Biochemist: This site on the DUF664 domain-containing protein from Catenulispora mixes aromatic and aliphatic side chains with charged ones. How does a nanobody cover the greasy parts without stranding polar groups away from water?

The target: MLTRLHPPIAADERASLNAFLDGARAAIRASCSGVSDTDARRIALPGSGLTLCGAVSHLRWAEATWFEVALRGERDRAPTQDYLTDPDVPLAQLLDEYDAQCDLSRAIVATLSLDTSVAGGGTRYNVRWILLHMLEETRRLLGLIEAVRELVAAGSVTG

The starting nanobody: QVQLQESGGGLVQAGGSLRLSCAASGSLDGFLAVGWYRQAPGKEREQVAGIFVFGITGYADSVKGRFTISRDNDTVYLQMNSLKPEDTAVYYCAAAPNGLLPFRGFVDYWGQGTQVTVSS

In silico complex, binder last:
Amino acid sequence: MLTRLHPPIAADERASLNAFLDGARAAIRASCSGVSDTDARRIALPGSGLTLCGAVSHLRWAEATWFEVALRGERDRAPTQDYLTDPDVPLAQLLDEYDAQCDLSRAIVATLSLDTSVAGGGTRYNVRWILLHMLEETRRLLGLIEAVRELVAAGSVTG
Amino acid sequence: QVQLQESGGGLVQAGGSLRLSCAASGSLDGFLAVGWYRQAPGKEREQVAGIFVFGITGYADSVKGRFTISRDNDTVYLQMNSLKPEDTAVYYCAAAPNGLLPFRGFVDYWGQGTQVTVSS
């Protein structure tokens, strides 16, 4: 996979954080490759309420929360339940919206020191922490997407 | 480790109001999400409302405009107005130190629950 190069082993902190997060971001689209819209809307983990569409939508809005709302003070525009998606919106569009949000997130981070901080939830969060948290969340959702994809594929096979 | 204890449940007539409280035994500072879930008999537990970092709140469509979630330090509240018989359920306080999604797979701490019964 040409765009899936391993992050630099000996880069400085900012370059390393950006590379790991960008690798995780790109993996989200790759893990959805070849999935039909029907399958992307199935709930494969009982009790979770999670679909592939829902996971991608959540990550798009989690990016907006941490980079636009927290770091830029922008108004929160997220849907109330960001993992519930409009059935008329195809997975490909959700992925495009996620990638567009990631571009905006990169632009915001590029203007800030890793030590710049914001207050929230009774504590303070700096840009370094936000990048690490977004990496953690993106990888967690990637693992769930991969599991959901496997379960949906198994449930979609007839006979 | 944090323990959550709900209070404020009870019997109320349709159209009435209740205010649920959830007291945490420890600090909720740094928790990314706290919220309320409910479970009616024979149904799966569902998210009702959540508070996320930076003052972001979210509500299930079935309760939007009627319920308001709030937090004061380590106490989480759910103001429930214009109650309907369909709101009858056990209501659970929930907290997730590391989760952004308000769904059950990532809730680390649950309260014991408080019964809300809405009569017609």

Structural biologist: We can weigh that mutant by mutant against the baseline, the best design so far. All structures and binding effects here are computed, not measured. Numbering is sequential along each chain, not an antibody scheme.

Biochemist: Would G58N, in the binder's CDR2, be a gain or a loss for binding?

Structural biologist: Neither one, by prediction. Glycine only grazes target T80, while asparagine rests against it, and binder L100 picks up target T65. The added contact brings no evident benefit, so G58 stays.

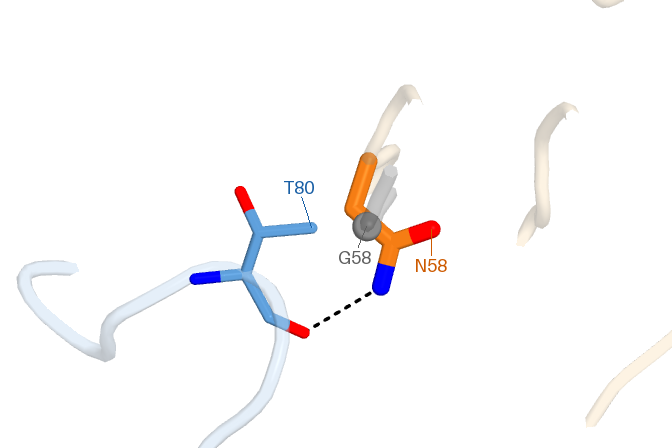
G58N beside target T80, with the old side chain gray, the new one orange and target residues blue. These views use one predicted model apiece and draw its polar contacts as dashes; some don't hold up in repeat predictions, and the text doesn't count them.

Biochemist: Would D29Y/F106W be a step backward?

Structural biologist: Yes, predicted binding worsens. In the baseline, CDR1's D29 touches target G122, and CDR3's F106 lies against target R140 and L144. The larger rings may crowd these spots, but the mutant has no reliable pose, and neither substitution can be blamed alone.

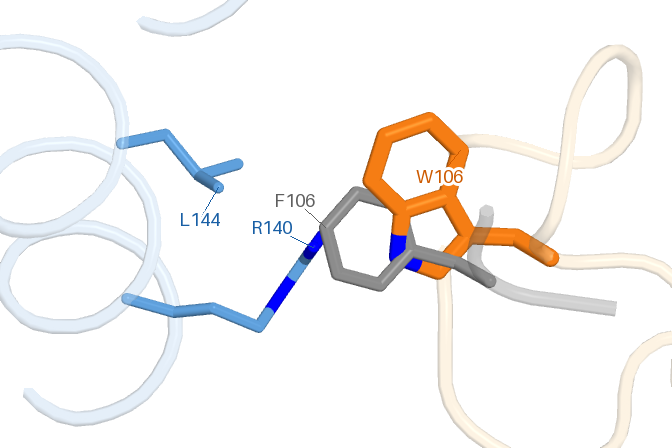
F106W with target R140 and L144.

Biochemist: Which direction does binding move with V53N/F106I?

Structural biologist: Downward, as modelled. CDR2's V53 normally meets target W66. Asparagine puts a polar amide by that ring, while isoleucine removes the flat face next to target R140. Either could hurt, though the new contacts are uncertain.

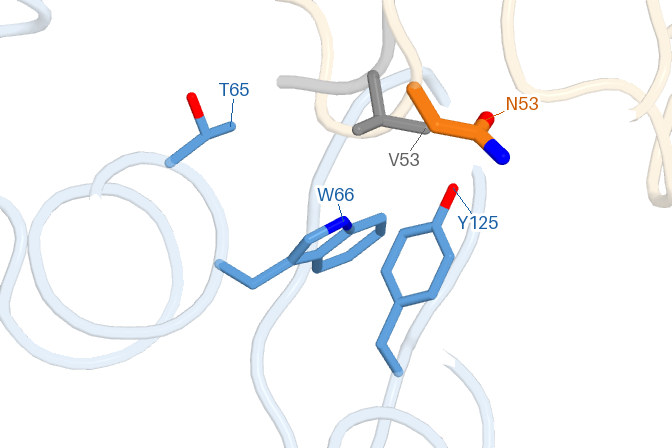
V53N with target T65, W66 and Y125.

Biochemist: Is F54Y a gain or a loss?

Structural biologist: A predicted loss. CDR2's F54 nestles among target T65, W66, A70, A119, G120 and Y125. Tyrosine adds only a hydroxyl, yet no convincing pose emerges. I infer that this largely nonpolar pocket lacks either room or a partner for it.

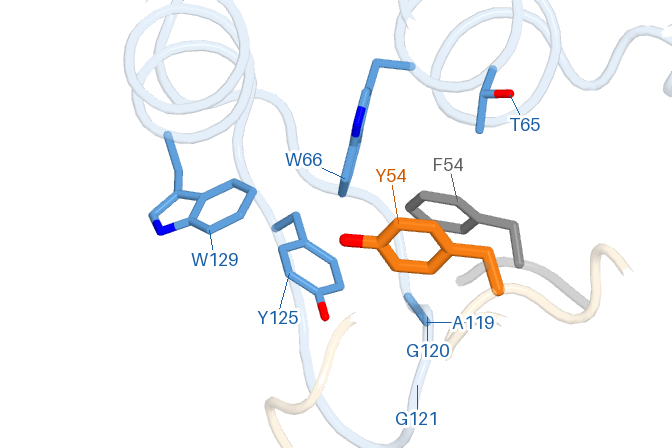
F54Y laid onto the earlier pose, with target W66, A119, G120 and Y125.

Biochemist: Would F54V/I56Y set the binder back?

Structural biologist: Yes, binding is expected to weaken. Valine probably underfills the F54 pocket, while tyrosine adds bulk where CDR2's I56 meets target T65 and D76. Without a dependable pose, both explanations remain tentative.

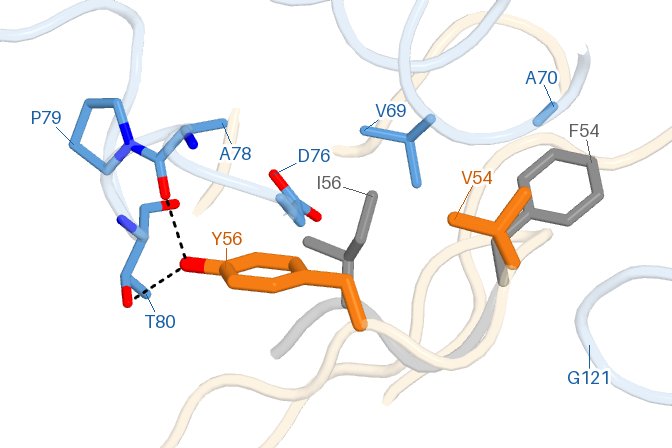
F54V/I56Y with target V69, A70, D76 and T80.

Biochemist: Which way does P102T move binding?

Structural biologist: Upward, in the prediction. CDR3's P102 leans on target Y83, whereas threonine only brushes target T80 and Y83. Elsewhere, binder V53 gains target G120. The local contacts hardly explain the improvement; perhaps releasing proline's backbone constraint lets the loop settle. P102T joins the baseline.

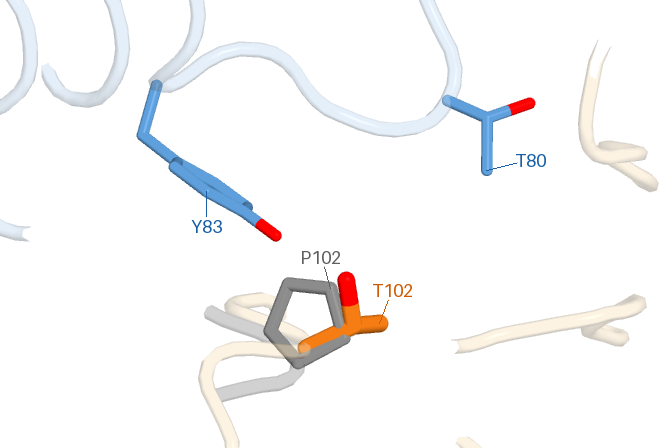
P102T with target T80 and Y83.

Biochemist: Would F54M/F103Y be a gain or a loss?

Structural biologist: A computed loss, with no trustworthy pose. Flexible methionine replaces the rigid ring in the target's W66 pocket, and CDR3's F103, which lies against target L50 and Y83, acquires a hydroxyl. Either might disturb a nonpolar fit.

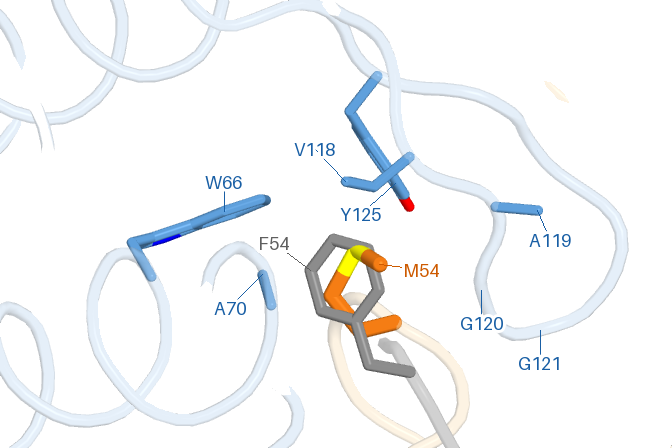
F54M with target W66, A70, V118 and Y125.

Biochemist: Is L28T/G30S/L101N/T102Y a step backward?

Structural biologist: Yes, modelled binding worsens. In CDR1, L28 skims target G121 and G30 hydrogen-bonds to it, backbone to backbone. In CDR3, L101 has no steady contact and T102 only light ones. Serine could restrict the backbone, or tyrosine could crowd its surroundings, but the mutant's placement is too uncertain to tell.

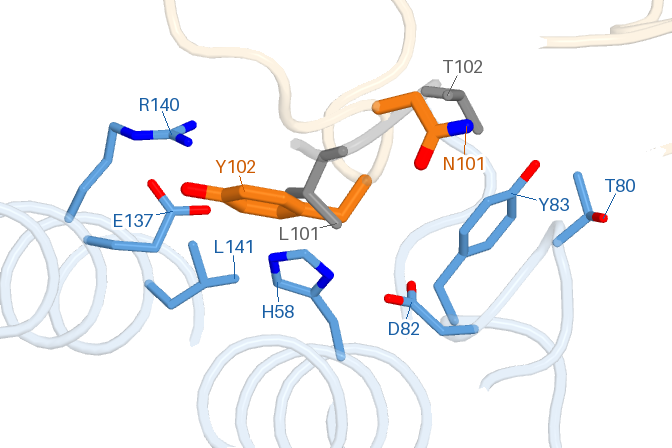
T102Y and L101N laid onto the earlier pose, with target H58, T80, D82 and Y83.

Biochemist: Where does binding go with F106Y?

Structural biologist: Nowhere; the prediction stays flat. Tyrosine still lies against target R140 and adds a hydrogen bond to it, but leaves target L144, while binder V53 loses target G120. These changes may cancel, and F106 stays.

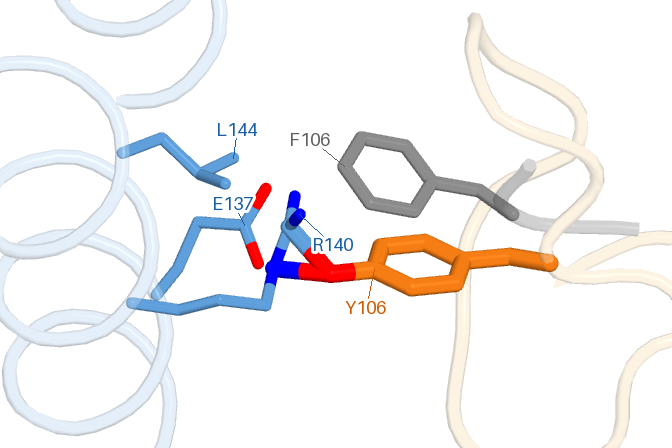
F106Y with target E137, R140 and L144.

Biochemist: Would P97K/G99S/L100R/D108M, all in CDR3, be a gain or a loss?

Structural biologist: A predicted gain. L100 scarcely reached target H58, whereas R100 forms a salt bridge with target D76. The other positions had no steady contacts; now S99 meets target W66 and K97 grazes target H133, while M108 still has none. Binder F103 and F106 gain target S48 and H58 respectively, although D29 loosens from target G122 and G30 loses its bond to target G121. Charge pairing plausibly helps, but the substitutions share the credit and enter the baseline together.

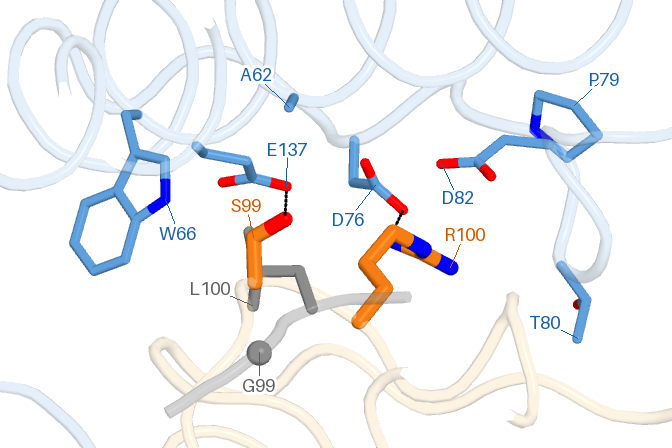
L100R and G99S with target W66, D76, P79 and D82.

Biochemist: On this baseline, would F106Y be a step backward?

Structural biologist: No, the prediction is more like standing still. Either ring sits against target H58, R140 and L141. Binder L32 gains target H133, but T102 loses its contact with target Q81 and its hydrogen bond to target D82. The baseline holds.

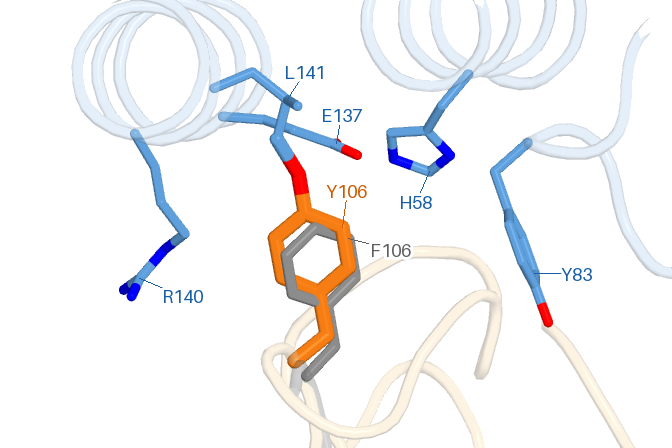
F106Y with target H58, R140 and L141.

Biochemist: Which direction does binding take with G105D?

Structural biologist: It stays level, as computed. This CDR3 glycine has no steady partner, and aspartate only skims target R140, forming no salt bridge despite the opposite charges. Binder T102 also loses target Q81. G105 stays.

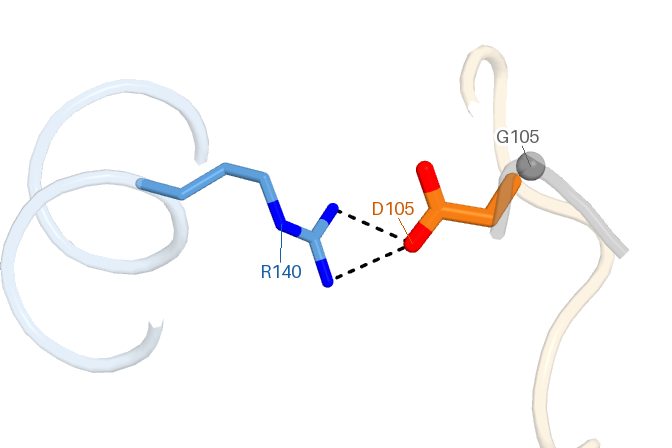
G105D with target R140.

Biochemist: Is L32V/F106W a gain or a loss?

Structural biologist: A large predicted loss. CDR1's L32 reaches the target's aromatic W66, Y125 and W129, and valine may fall short. Tryptophan may be too broad for F106's place beside target H58, R140 and L141. There is no reliable pose to settle it.

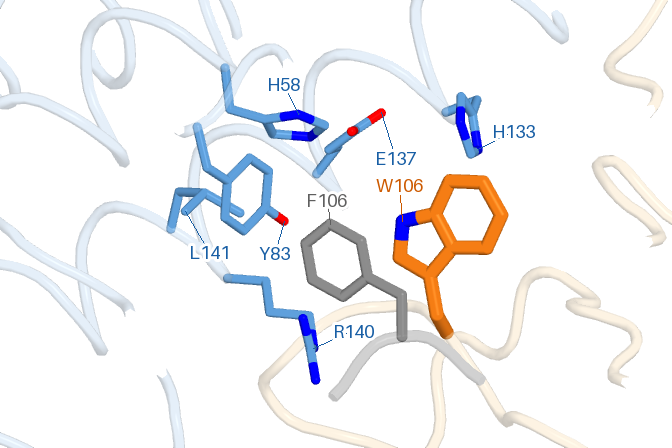
F106W laid onto the earlier pose, with target H58, R140 and L141.

Biochemist: Would D29M/L32A/Y59F/G105Y be a setback?

Structural biologist: Yes, computed binding worsens. A32 keeps target W66 but loses Y125 and W129. CDR2's Y59 had a backbone hydrogen bond with target T80, which F59 merely brushes, and binder T102 loses target Q81. There are additions too: M29 meets target T123, Y105 meets target S48, and K97 gains a backbone hydrogen bond with target H133. Apparently these don't repay the losses.

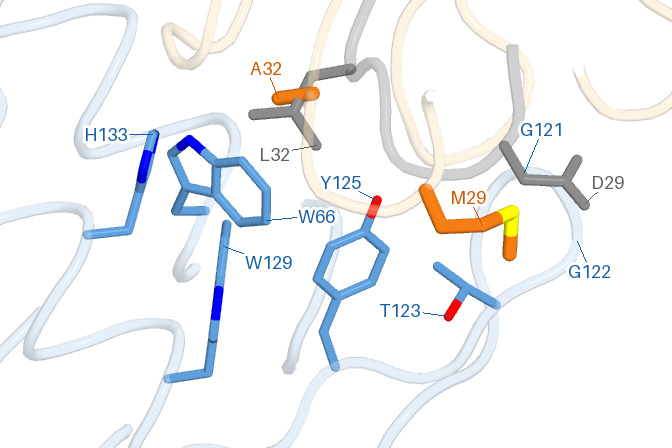
L32A and D29M with target W66, T123, Y125 and W129.

Biochemist: Which way does binding move with D29E/G30F/S99T/R100F?

Structural biologist: Sharply downward, by prediction, with no credible pose. Phenylalanine cannot reproduce R100's salt bridge to target D76, and threonine adds a branch where S99 meets target W66. Binder D29 and G30 have little contact to lose, though replacing glycine could strain CDR1. The causes can't be separated.

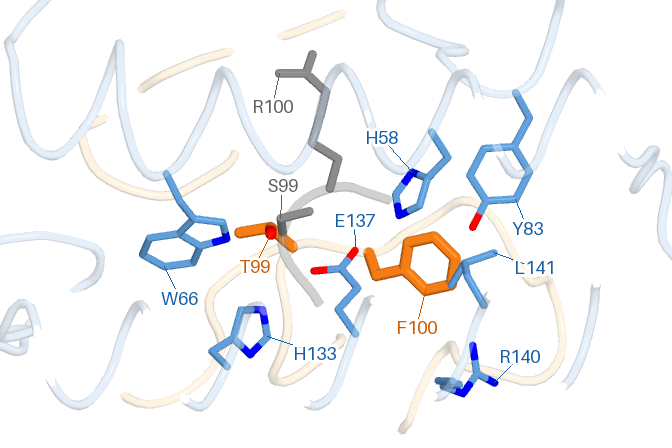
R100F and S99T laid onto the earlier pose, with target H58, W66, H133 and E137.

Biochemist: Would N98S/F106Y be a gain or a loss?

Structural biologist: A large predicted gain, and both substitutions are kept. CDR3's N98 had no steady contact, while S98 lightly touches target H133 and E137. Y106 trades target H58 for E137, retains R140 and L141, and adds a backbone hydrogen bond with R140. Framework E46 and Q47 now hydrogen-bond to target Q81 and the T80 backbone respectively, although binder T102 loses packing against target Q81, D82 and Y83.

F106Y alone is neutral on the same baseline, so N98S appears decisive, by itself or together with the tyrosine. Perhaps the smaller side chain lets the binder reseat.

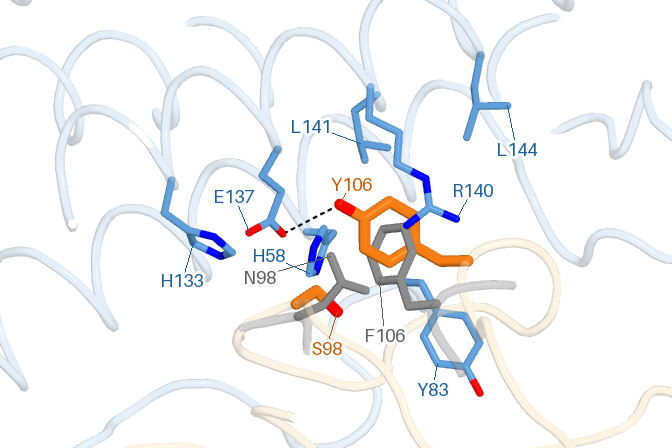
N98S/F106Y with target H133, E137, R140 and L141.

Biochemist: Would L32D/I56V/K97F/F103R be a step backward?

Structural biologist: Yes, predicted binding falls steeply. Binder L32 lies against target W66, Y125 and H133, and F103 against target G49, L50, Y83, L141 and L144. Burying charges in either place is probably costly. However, I56V also shortens a side chain by target D76, and K97F removes a charge near target H133. With the pose unresolved, none can be singled out.

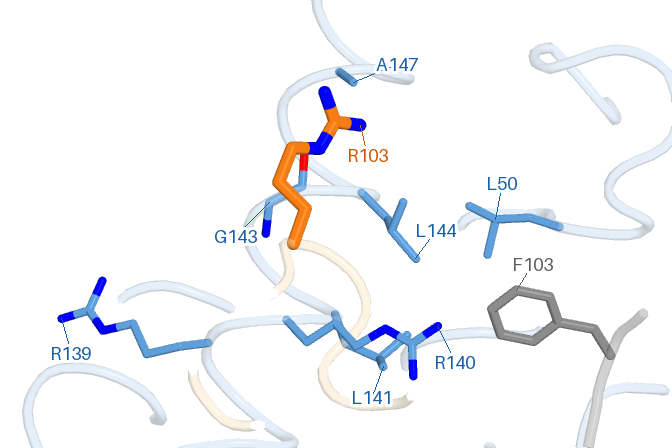
F103R laid onto the earlier pose, with target L50, R140, L141 and L144.

Biochemist: Which design comes out best overall?

Structural biologist: The one carrying P97K/N98S/G99S/L100R/P102T/F106Y/D108M. It is predicted to bind far better than the start, with a confidently modelled interface.

Its sequence: QVQLQESGGGLVQAGGSLRLSCAASGSLDGFLAVGWYRQAPGKEREQVAGIFVFGITGYADSVKGRFTISRDNDTVYLQMNSLKPEDTAVYYCAAAKSSRLTFRGYVMYWGQGTQVTVSS

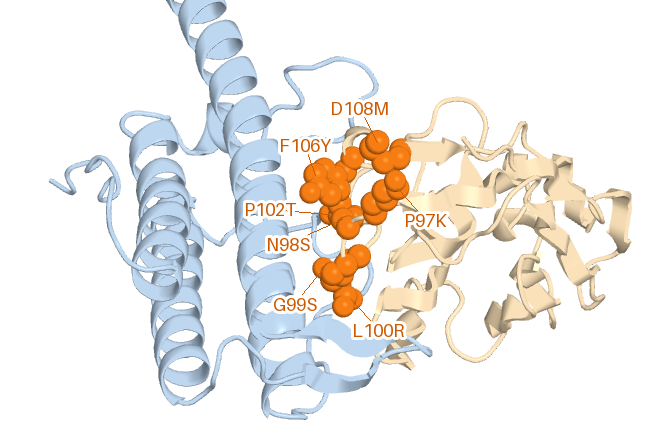
The final complex, target pale blue and binder pale orange, with side chains that differ from the start as orange spheres.

Biochemist: So what does this target want from a binder?

Structural biologist: The predictions favor nonpolar cover for two patches. Binder L32, V53 and especially F54 gather around target W66, while F103 covers target L50, Y83, L141 and L144. Binder position 106 suits phenylalanine or tyrosine against target R140, with tyrosine best when paired with a small serine at 98.

They also favor matched polar partners for the target loop from D76 to Y83. Binder R100 pairs with target D76 and D82, T102 hydrogen-bonds to target D82 and nearby H58, and binder E46, Q47 and Y59 add hydrogen bonds along that loop.

They disfavor replacing F54, even with tyrosine. More tentatively, since these come only in combinations, they argue against shrinking L32, charges at 32 or 103, tryptophan at 106, and giving up R100.